A phenylalanine on a helix of the target sits amid a cluster of antibody aromatic rings in the starting complex. The target is the TNase-like domain of Staphylococcal nuclease domain-containing protein 1 from Drosophila melanogaster, and the binder is an antibody Fv.

Target sequence: LRTEAIVEFVASGSRLRIFVPKDSCLVTFLLAGISCPRSSRPALNGVPAQEGEPFGDEALTFTRERVLQRDVSVHIDTTDKAGSSVIGWLWTDSGANLSVALVEEGLAEVHFSAEKSEYYRQLKIAEDRAKAAKKNIWTN

Starting design: VH: QVQLVQSGAEVKKPGASVKVSCKAFGYTFTEYYMHWVRQAPGQGLEWVGWIFPELGTTNYAQKFQGRVTMTRDTSISTAYMELSRLRSDDTAVYYCARLHHRYGGEEIWGQGTMVTVSS VL: DIQMTQSPSSVSASVGDRVTIACRASESSDDRFNWYQQRPGKAPQLLIYAISNLASGVPSRFSGSGSGTDFTLTINSLQPEDFATYYCQQFYKSGMTFGGGTKLEIK

Folding the sequences together gives this model.
Amino acid sequence: LRTEAIVEFVASGSRLRIFVPKDSCLVTFLLAGISCPRSSRPALNGVPAQEGEPFGDEALTFTRERVLQRDVSVHIDTTDKAGSSVIGWLWTDSGANLSVALVEEGLAEVHFSAEKSEYYRQLKIAEDRAKAAKKNIWTN
Amino acid sequence: QVQLVQSGAEVKKPGASVKVSCKAFGYTFTEYYMHWVRQAPGQGLEWVGWIFPELGTTNYAQKFQGRVTMTRDTSISTAYMELSRLRSDDTAVYYCARLHHRYGGEEIWGQGTMVTVSS
Amino acid sequence: DIQMTQSPSSVSASVGDRVTIACRASESSDDRFNWYQQRPGKAPQLLIYAISNLASGVPSRFSGSGSGTDFTLTINSLQPEDFATYYCQQFYKSGMTFGGGTKLEIK
Repeated sequence: LRTEAIVEFVASGSRLRIFVPKDSCLVTFLLAGISCPRSSRPALNGVPAQEGEPFGDEALTFTRERVLQRDVSVHIDTTDKAGSSVIGWLWTDSGANLSVALVEEGLAEVHFSAEKSEYYRQLKIAEDRAKAAKKNIWTN
Repeated sequence: QVQLVQSGAEVKKPGASVKVSCKAFGYTFTEYYMHWVRQAPGQGLEWVGWIFPELGTTNYAQKFQGRVTMTRDTSISTAYMELSRLRSDDTAVYYCARLHHRYGGEEIWGQGTMVTVSS
Repeated sequence: DIQMTQSPSSVSASVGDRVTIACRASESSDDRFNWYQQRPGKAPQLLIYAISNLASGVPSRFSGSGSGTDFTLTINSLQPEDFATYYCQQFYKSGMTFGGGTKLEIK
């Protein structure tokens, strides 16, 4: 069951903050089924600044350009008990599955947790295409 | 630097429970799955399950379903594995591990916690 | 459940030998197939990931190959530090399974 949401902030290629009007809530949204490189992090609370992983900032830009402050559709698979963080699937306003789009561009790889999902085949096909084209994380 | 530090060895009687802790240092604990793997003396590796600390969600190997509980405390970057109704064949070293990802850095294993179950 | 059968269960070999270890899975699970090395008294270490990619710091004498349900780890020109137990591993139903292990002993 998909519901409408608005993306208010993009923290990395796979980590977003969304507003779900139906529930009048703002949640941290993690894209299911993929492992995305981490973007850069500032120094905070005694933890030094961390340089992002290769292609992490590219993945962030890819996601931000497609979803930031846009109406999207989401399907939430999993939520924490407090309801502040969720894992799920997101479709852009053009109907693209964002997890699949990131994998197709070589900006994420399929995560082992995707094996049970209905999108696993689609993700693996996208990953194979990205590998064959040597895109981004598959360049070497 | 980046490391996983586990609680100390335990000796238990059959029927008891044990809770092993695994504290993460040097990385953002909530962003990575934490796996538990055990190894009986002289035997092979056996996956017990995983926890995703951000949400506290878990997946357990069928063999341990109903006897294992994995939890975490994100405020102290610590994962826990509790195994109940212990039997002598639960005697093993229990490891926590953050698995390798192509771009996410090296795979990190804890030092292991020996759990001995004897009557 | 998926079954991972390693063969042989143990092998004796001399320094300089070529050693081949096989692993057969009861079901195919894409290319999410790995090999681990475990030295006595130590935690396991990732050796090869995604069938044929060497983990960081692993010498080029190690190689992995295979497809479908049949996979092979090869050590060319065995060295004394390669005395260890080797495990295949793959992901299945959002979890994982290890093979039974192959103990490599120096003759």

All structures and effects are computed, not measured, with each outcome resting on a score for the predicted interface. Heavy- and light-chain residues carry the prefixes H: and L: and are numbered sequentially along each chain. Target residues, such as that phenylalanine, Phe112, have no prefix. Each mutant is compared with its parent, the best design so far, and only improvements are carried forward.

## Mutant 1

L:Ser94→Glu reduces predicted binding. In the parent, this CDR-L3 serine hydrogen-bonds to the Ser113 backbone and rests against Lys116. Glutamate might seem a good partner for the lysine, but the mutant cannot be placed reliably, so the cause is unclear.

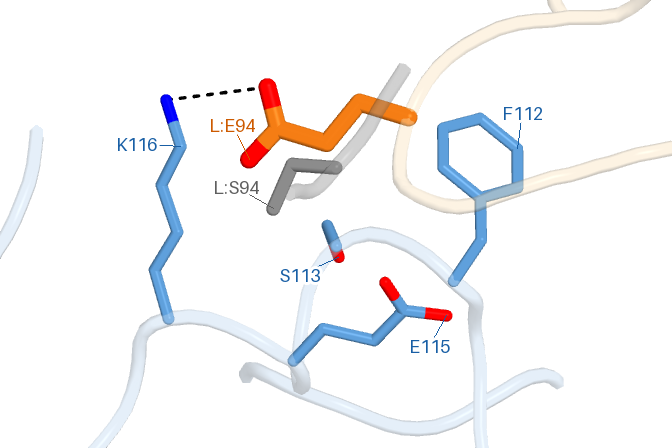
L:Ser94→Glu, with the old side chain in gray, the new in orange, and target Phe112, Ser113, Glu115 and Lys116 in blue. In every panel, a dashed line is a polar contact in that particular model; the text counts only contacts that most of the models share.

## Mutant 2

With L:Asp30→Gly, computed binding goes down. The CDR-L1 aspartate hydrogen-bonds to Tyr120. Glycine removes the accepting carboxylate and may loosen the loop, although the resulting complex is too uncertain to confirm this.

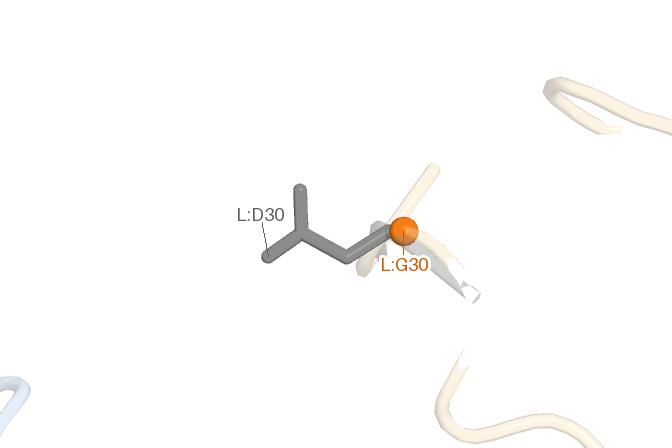
L:Asp30→Gly, with the parent overlaid on the new pose and no target residue near enough to draw.

## Mutant 3

H:Leu55→Trp is expected to reduce affinity. The CDR-H2 leucine fits against Thr78, Thr79, Asp80, Ser85, Val86 and Ile87. No dependable pose emerges for the mutant; plausibly, this largely strand-built surface cannot accommodate an indole.

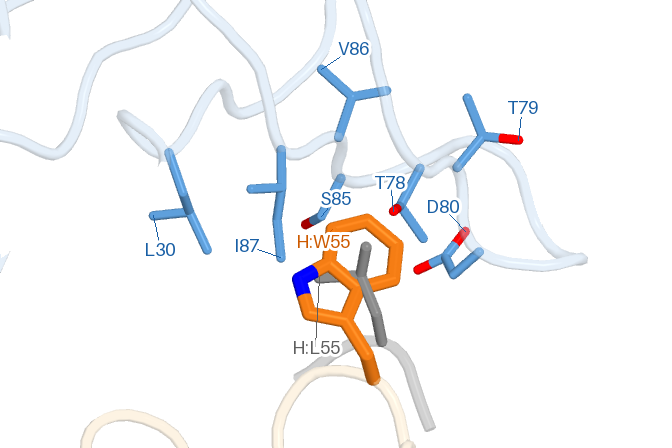
H:Leu55→Trp beside target Leu30, Thr78 to Asp80, and Ser85 to Ile87.

## Mutant 4

The combination of H:Thr28→Glu, H:Glu54→Val and L:Asp30→Phe is inferior by the score. In the parent, H:Thr28 only grazes Arg41, whereas H:Glu54 forms a salt bridge with Arg15 and a hydrogen bond with Ser85, and L:Asp30 bonds to Tyr120. Valine and phenylalanine side chains cannot supply these polar links, but the new pose is uncertain and no change is isolated.

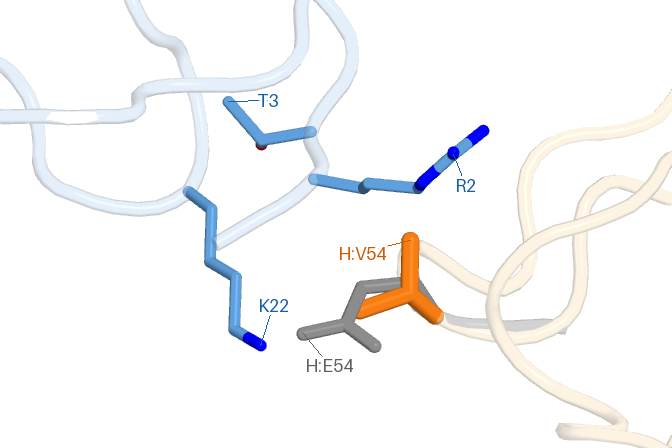
H:Glu54→Val near target Arg2, Thr3 and Lys22, with the parent overlaid on the new pose.

## Mutant 5

L:Ser94→Ala improves predicted binding. Alanine gives up the bond to Ser113 but stays against Lys116. Elsewhere, salt bridges join H:Glu31 to Arg15 and H:Arg102 to Glu109, and L:Arg32 bonds to Tyr120. The hydroxyl appears dispensable, and the gain may reflect a resettling of the whole interface. This mutant becomes the parent.

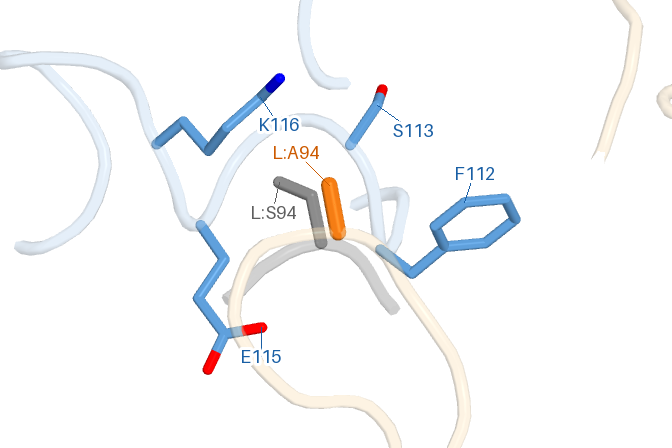
L:Ser94→Ala beside target Phe112, Ser113, Glu115 and Lys116.

## Mutant 6

Together, H:Thr28→Tyr, H:His101→Ile and L:Asp31→Glu greatly reduce predicted binding. The parent's threonine brushes Val47 and Gln50, its histidine bonds to Ser35, and its aspartate pairs with Lys124 and Lys131 close to Glu127. Isoleucine lacks a polar group, and a longer acid may fit the charged patch poorly, but without a trustworthy pose neither explanation can be checked.

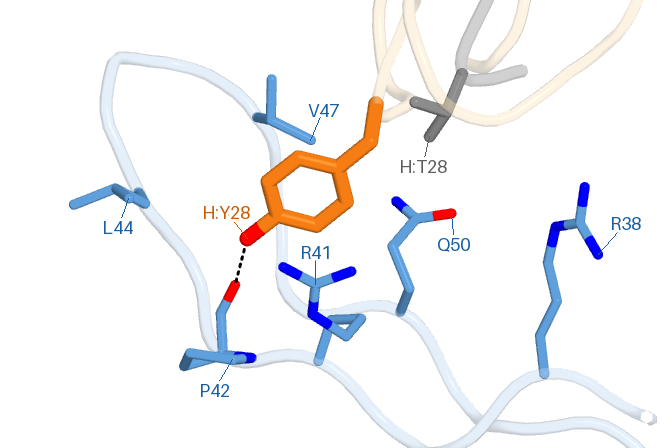
H:Thr28→Tyr near target Arg38, Arg41, Val47 and Gln50.

## Mutant 7

Computed binding goes down for H:His101→Asn. This CDR-H3 position exchanges its hydrogen bond to Ser35 for one to Glu53. New bonds to Arg41 and the Glu109 backbone form elsewhere, but may not offset the loss of the H:Glu31 bridge to Arg15 and of packing against Arg38 and Phe112.

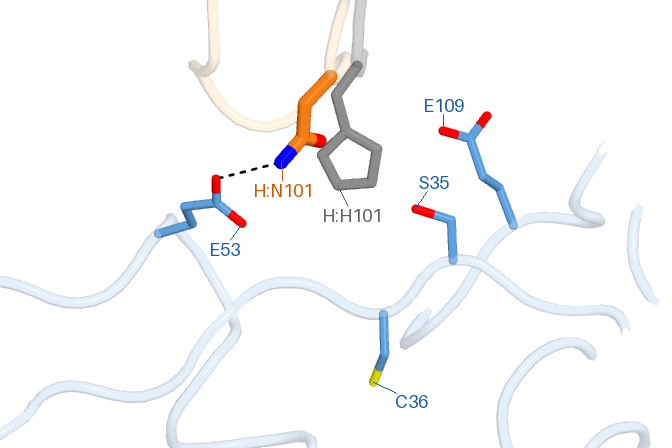
H:His101→Asn among target Ser35, Cys36, Glu53 and Glu109.

## Mutant 8

L:Asp30→Gln is expected to reduce affinity sharply. The aspartate bonds to Tyr120 and lies against Lys124, while the glutamine mutant has no well-defined placement. As glycine also does poorly here, a short, negatively charged side chain seems suited to this basic stretch of helix.

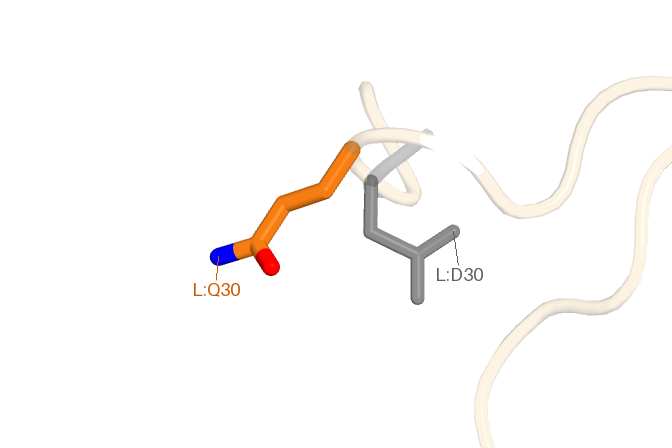
L:Asp30→Gln, with the parent superposed on the new pose and no target residue within drawing range.

## Mutant 9

H:Gly104→Met probably reduces predicted binding. Glycine scarcely reaches Glu53, whereas methionine packs against it and adds a backbone hydrogen bond. However, the salt bridges from H:Glu31 to Arg15 and H:Arg102 to Glu109 disappear, which may outweigh the local gain.

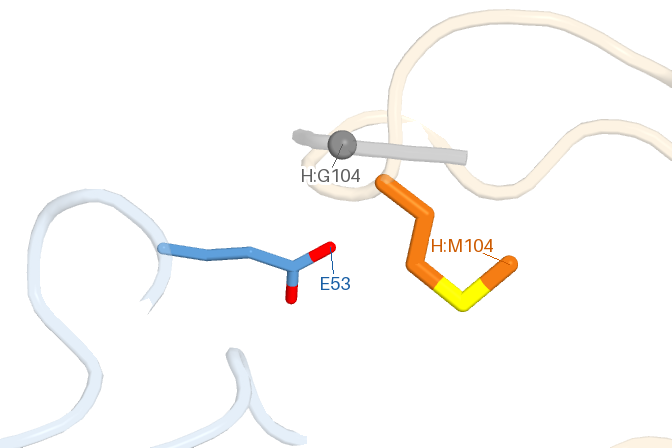
H:Gly104→Met beside target Glu53.

## Mutant 10

When H:Leu99→Asp, H:Gly104→Asn and L:Ala94→Glu are combined, computed binding goes up. H:Asp99 bonds to His111 and packs against Phe112, which leucine only skimmed. H:Asn104, like glycine, hardly meets Glu53. L:Glu94 keeps the Lys116 contact, adds Phe112 and Ser113, and bonds through its backbone to Glu115. H:Arg102 also gains a salt bridge with Glu127.

All three changes enter the parent, and none can be credited alone. Glutamate at L:94 is unfavorable in mutant 1, so its effect may depend on its neighbors, or the other changes may mask a cost.

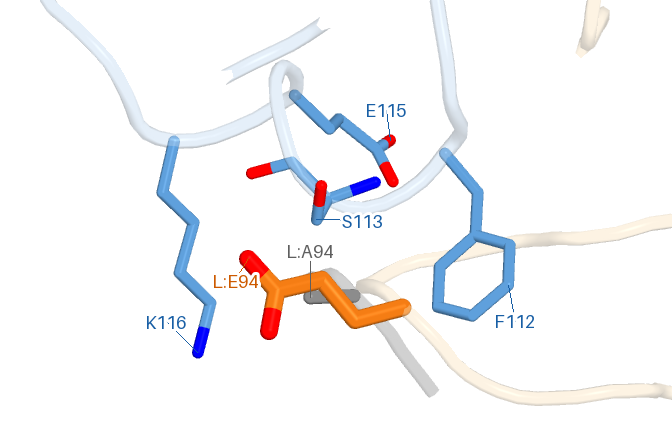
L:Ala94→Glu beside target Phe112, Ser113, Glu115 and Lys116.

## Mutant 11

H:Glu31→Trp is far inferior by the score. The CDR-H1 glutamate lies at the edge of contact with Arg38 and Arg41; tryptophan packs against both and makes a backbone bond to Arg38. Meanwhile H:Phe52 loses Ile87 and H:Leu55 loses Thr79. Removing an acid near the arginines and disturbing CDR-H2 may cost more than the ring contributes.

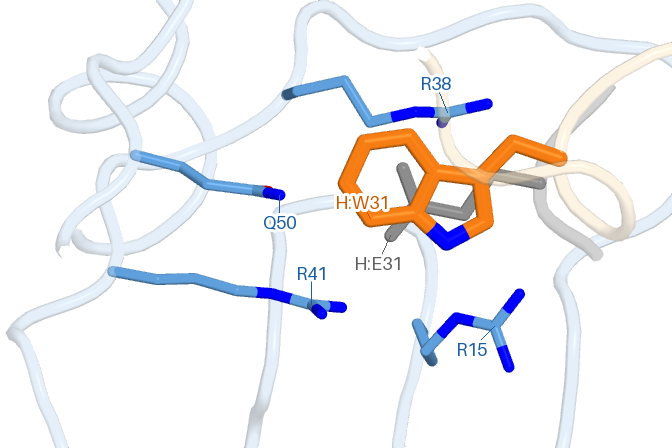
H:Glu31→Trp with target Arg15, Arg38, Arg41 and Gln50.

## Mutant 12

With H:Tyr103→Arg, predicted binding is reduced. Arginine retains the tyrosine's packing against Pro37, Glu109, Ile137 and Trp138, and adds salt bridges to Glu53 and Glu109 and hydrogen bonds to Ser35 and Cys36. These local contacts do not explain the decline, although bonds from H:Glu54 to Ser85 and L:Lys93 to Glu115 are lost elsewhere.

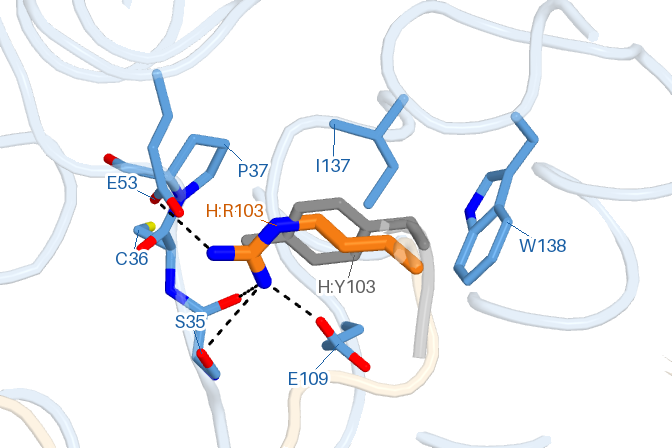
H:Tyr103→Arg among target Ser35, Pro37, Glu53, Glu109, Ile137 and Trp138.

## Mutant 13

L:Lys93→His is expected to enhance affinity. The backbone bond to Glu115 persists, and the histidine now lies against Lys116. A mostly neutral ring is plausibly a better neighbor for that lysine than another positive charge. H:Thr28 and H:Tyr32 gain bonds to Gln50 and Glu53, respectively, while L:Glu94 loses its Ser113 packing and Glu115 bond. The change is kept.

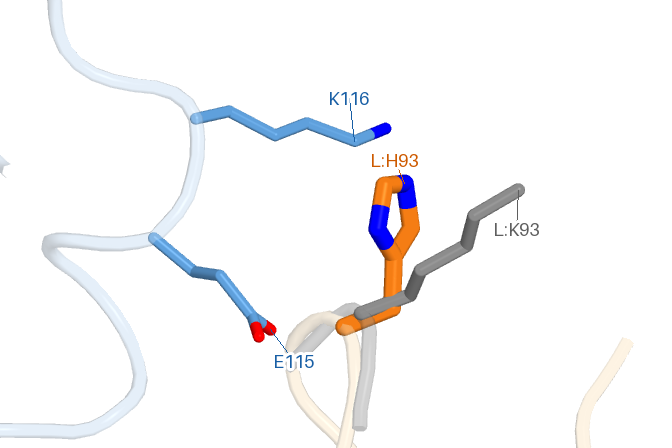
L:Lys93→His beside target Glu115 and Lys116.

## Mutant 14

With H:His101→Asp, H:Arg102→Lys and L:His93→Leu, computed binding drops steeply. At H:101, hydrogen bonds to Glu53 and Glu109 give way to a like-charge approach to Glu53. H:Lys102 contacts Ser35, Cys36 and Glu109 but lacks the arginine's salt bridges to Glu109 and Glu127. L:Leu93 keeps the backbone bond to Glu115 and loses Lys116. Poorer charge matching is a plausible cause, though the changes are not separated.

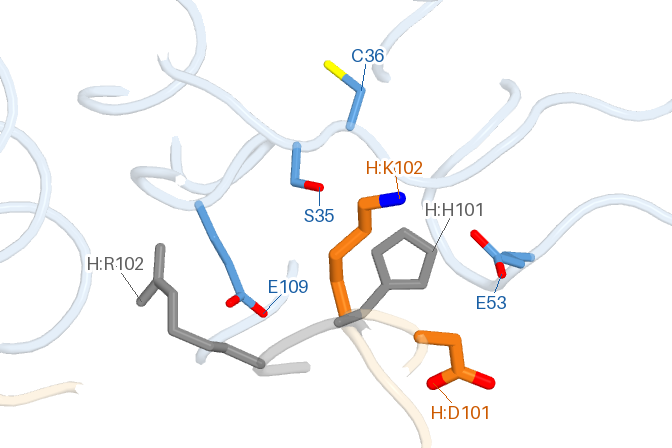
H:Arg102→Lys and H:His101→Asp near target Ser35, Cys36, Glu53 and Glu109, with the parent overlaid on the new pose.

## Mutant 15

H:His101→Asn, repeated in the current parent, again reduces predicted binding. Histidine here bonds to Glu53 and Glu109, whereas asparagine turns to Ser35. H:Tyr32 loses its bonds to Arg38 and Glu53, and H:Trp50 leaves Phe112. Both asparagine mutants shed some packing against Phe112, suggesting that histidine helps seat the heavy chain.

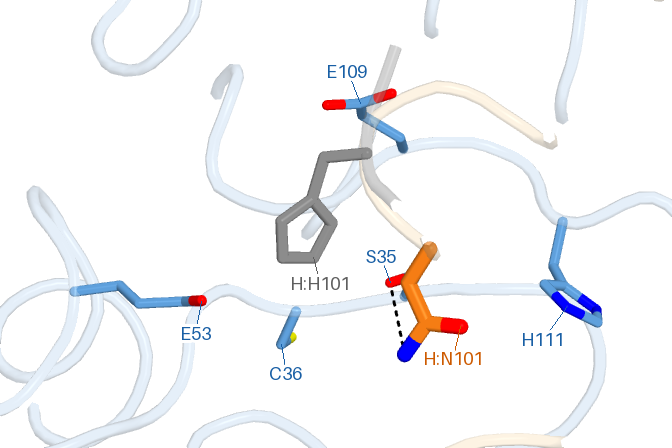
H:His101→Asn with target Ser35, Cys36, Glu53, Glu109 and His111.

## Mutant 16

L:Arg32→Phe is superior by the score. The CDR-L1 arginine touches Phe112, pairs with Glu115 and bonds to Tyr120. Phenylalanine instead packs against Val110, His111, Phe112 and Tyr120. This largely aromatic patch seems to suit a ring well enough to offset the lost polar links, including a bridge from L:Asp30 to Lys124. The mutant becomes the parent.

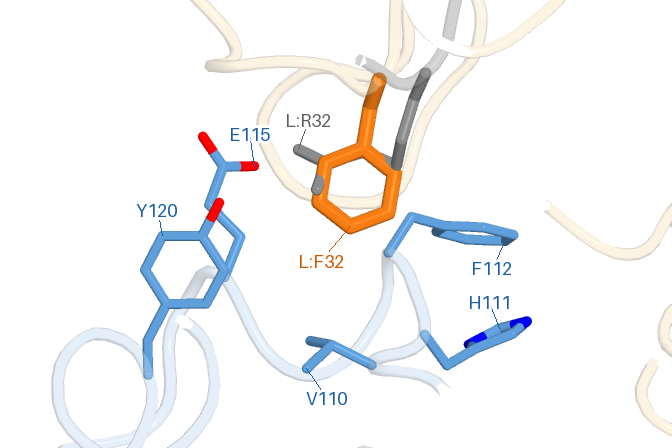
L:Arg32→Phe among target Val110, His111, Phe112, Glu115 and Tyr120.

## Mutant 17

L:Tyr92→His leaves predicted binding essentially unchanged. Tyrosine only grazes Glu115, and histidine is similarly marginal beside Phe112 and Glu115, consistent with a peripheral position. Gains and losses elsewhere appear to balance, and the parent is retained.

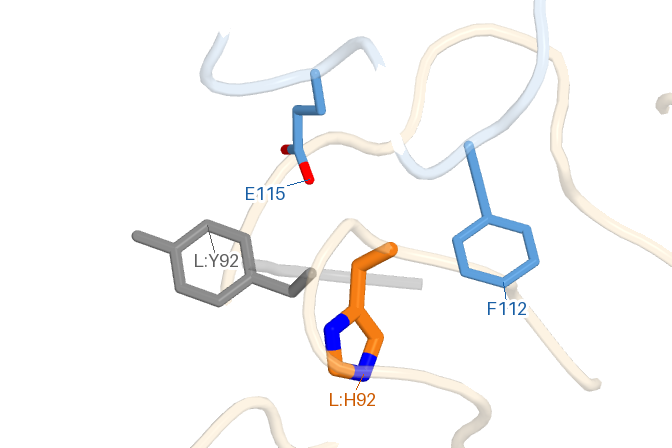
L:Tyr92→His near target Phe112 and Glu115.

## Final design

The best design is mutant 16, with a confidently modelled interface and predicted binding far above that of the start. It carries H:Leu99→Asp, H:Gly104→Asn, L:Arg32→Phe, L:Lys93→His and, by way of alanine, L:Ser94→Glu.

Final sequence: VH: QVQLVQSGAEVKKPGASVKVSCKAFGYTFTEYYMHWVRQAPGQGLEWVGWIFPELGTTNYAQKFQGRVTMTRDTSISTAYMELSRLRSDDTAVYYCARDHHRYNGEEIWGQGTMVTVSS VL: DIQMTQSPSSVSASVGDRVTIACRASESSDDFFNWYQQRPGKAPQLLIYAISNLASGVPSRFSGSGSGTDFTLTINSLQPEDFATYYCQQFYHEGMTFGGGTKLEIK

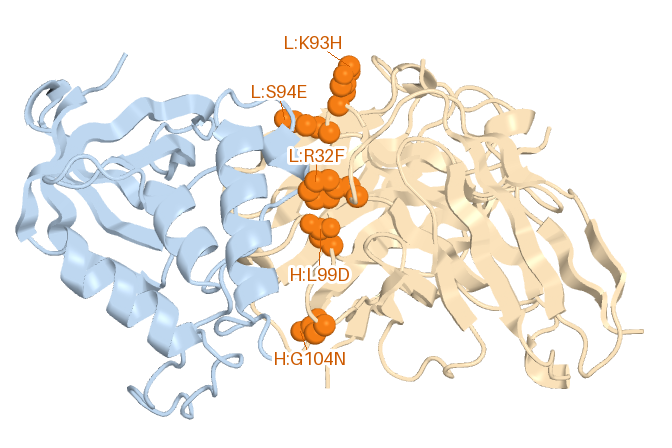
The final complex, with the target in pale blue, the binder in pale orange and side chains that differ from the start as orange spheres.

## What the predictions favor

The predictions favor an aromatic enclosure for Phe112, built from H:Tyr33, H:His35, H:Trp50, L:Phe91 and L:Phe32, of which only the last is tested directly. Alongside it, H:Asp99 bonds to His111, and L:His93 and L:Glu94 lie against Lys116; the two acids are supported only as part of a combined change. The strand surface around Ile87 takes H:Phe52 and a moderately sized hydrophobic residue, H:Leu55.

Around this core, the modelled interface relies on matched charges. Short acids at L:30 and L:31 face Tyr120, Arg121, Lys124 and Lys131, while H:Glu31 and H:Glu54 meet Arg41 and Arg15. The acidic Glu53, Glu109 and Glu127 are served by H:His101 and H:Arg102, with H:Tyr103 against Ile137 and Trp138.

The predictions disfavor removing the charge at L:30, placing tryptophan at H:31 or H:55, replacing H:His101 and putting arginine at H:103. Extra contacts at a single position are a poor guide, since several mutants gain them while computed binding falls.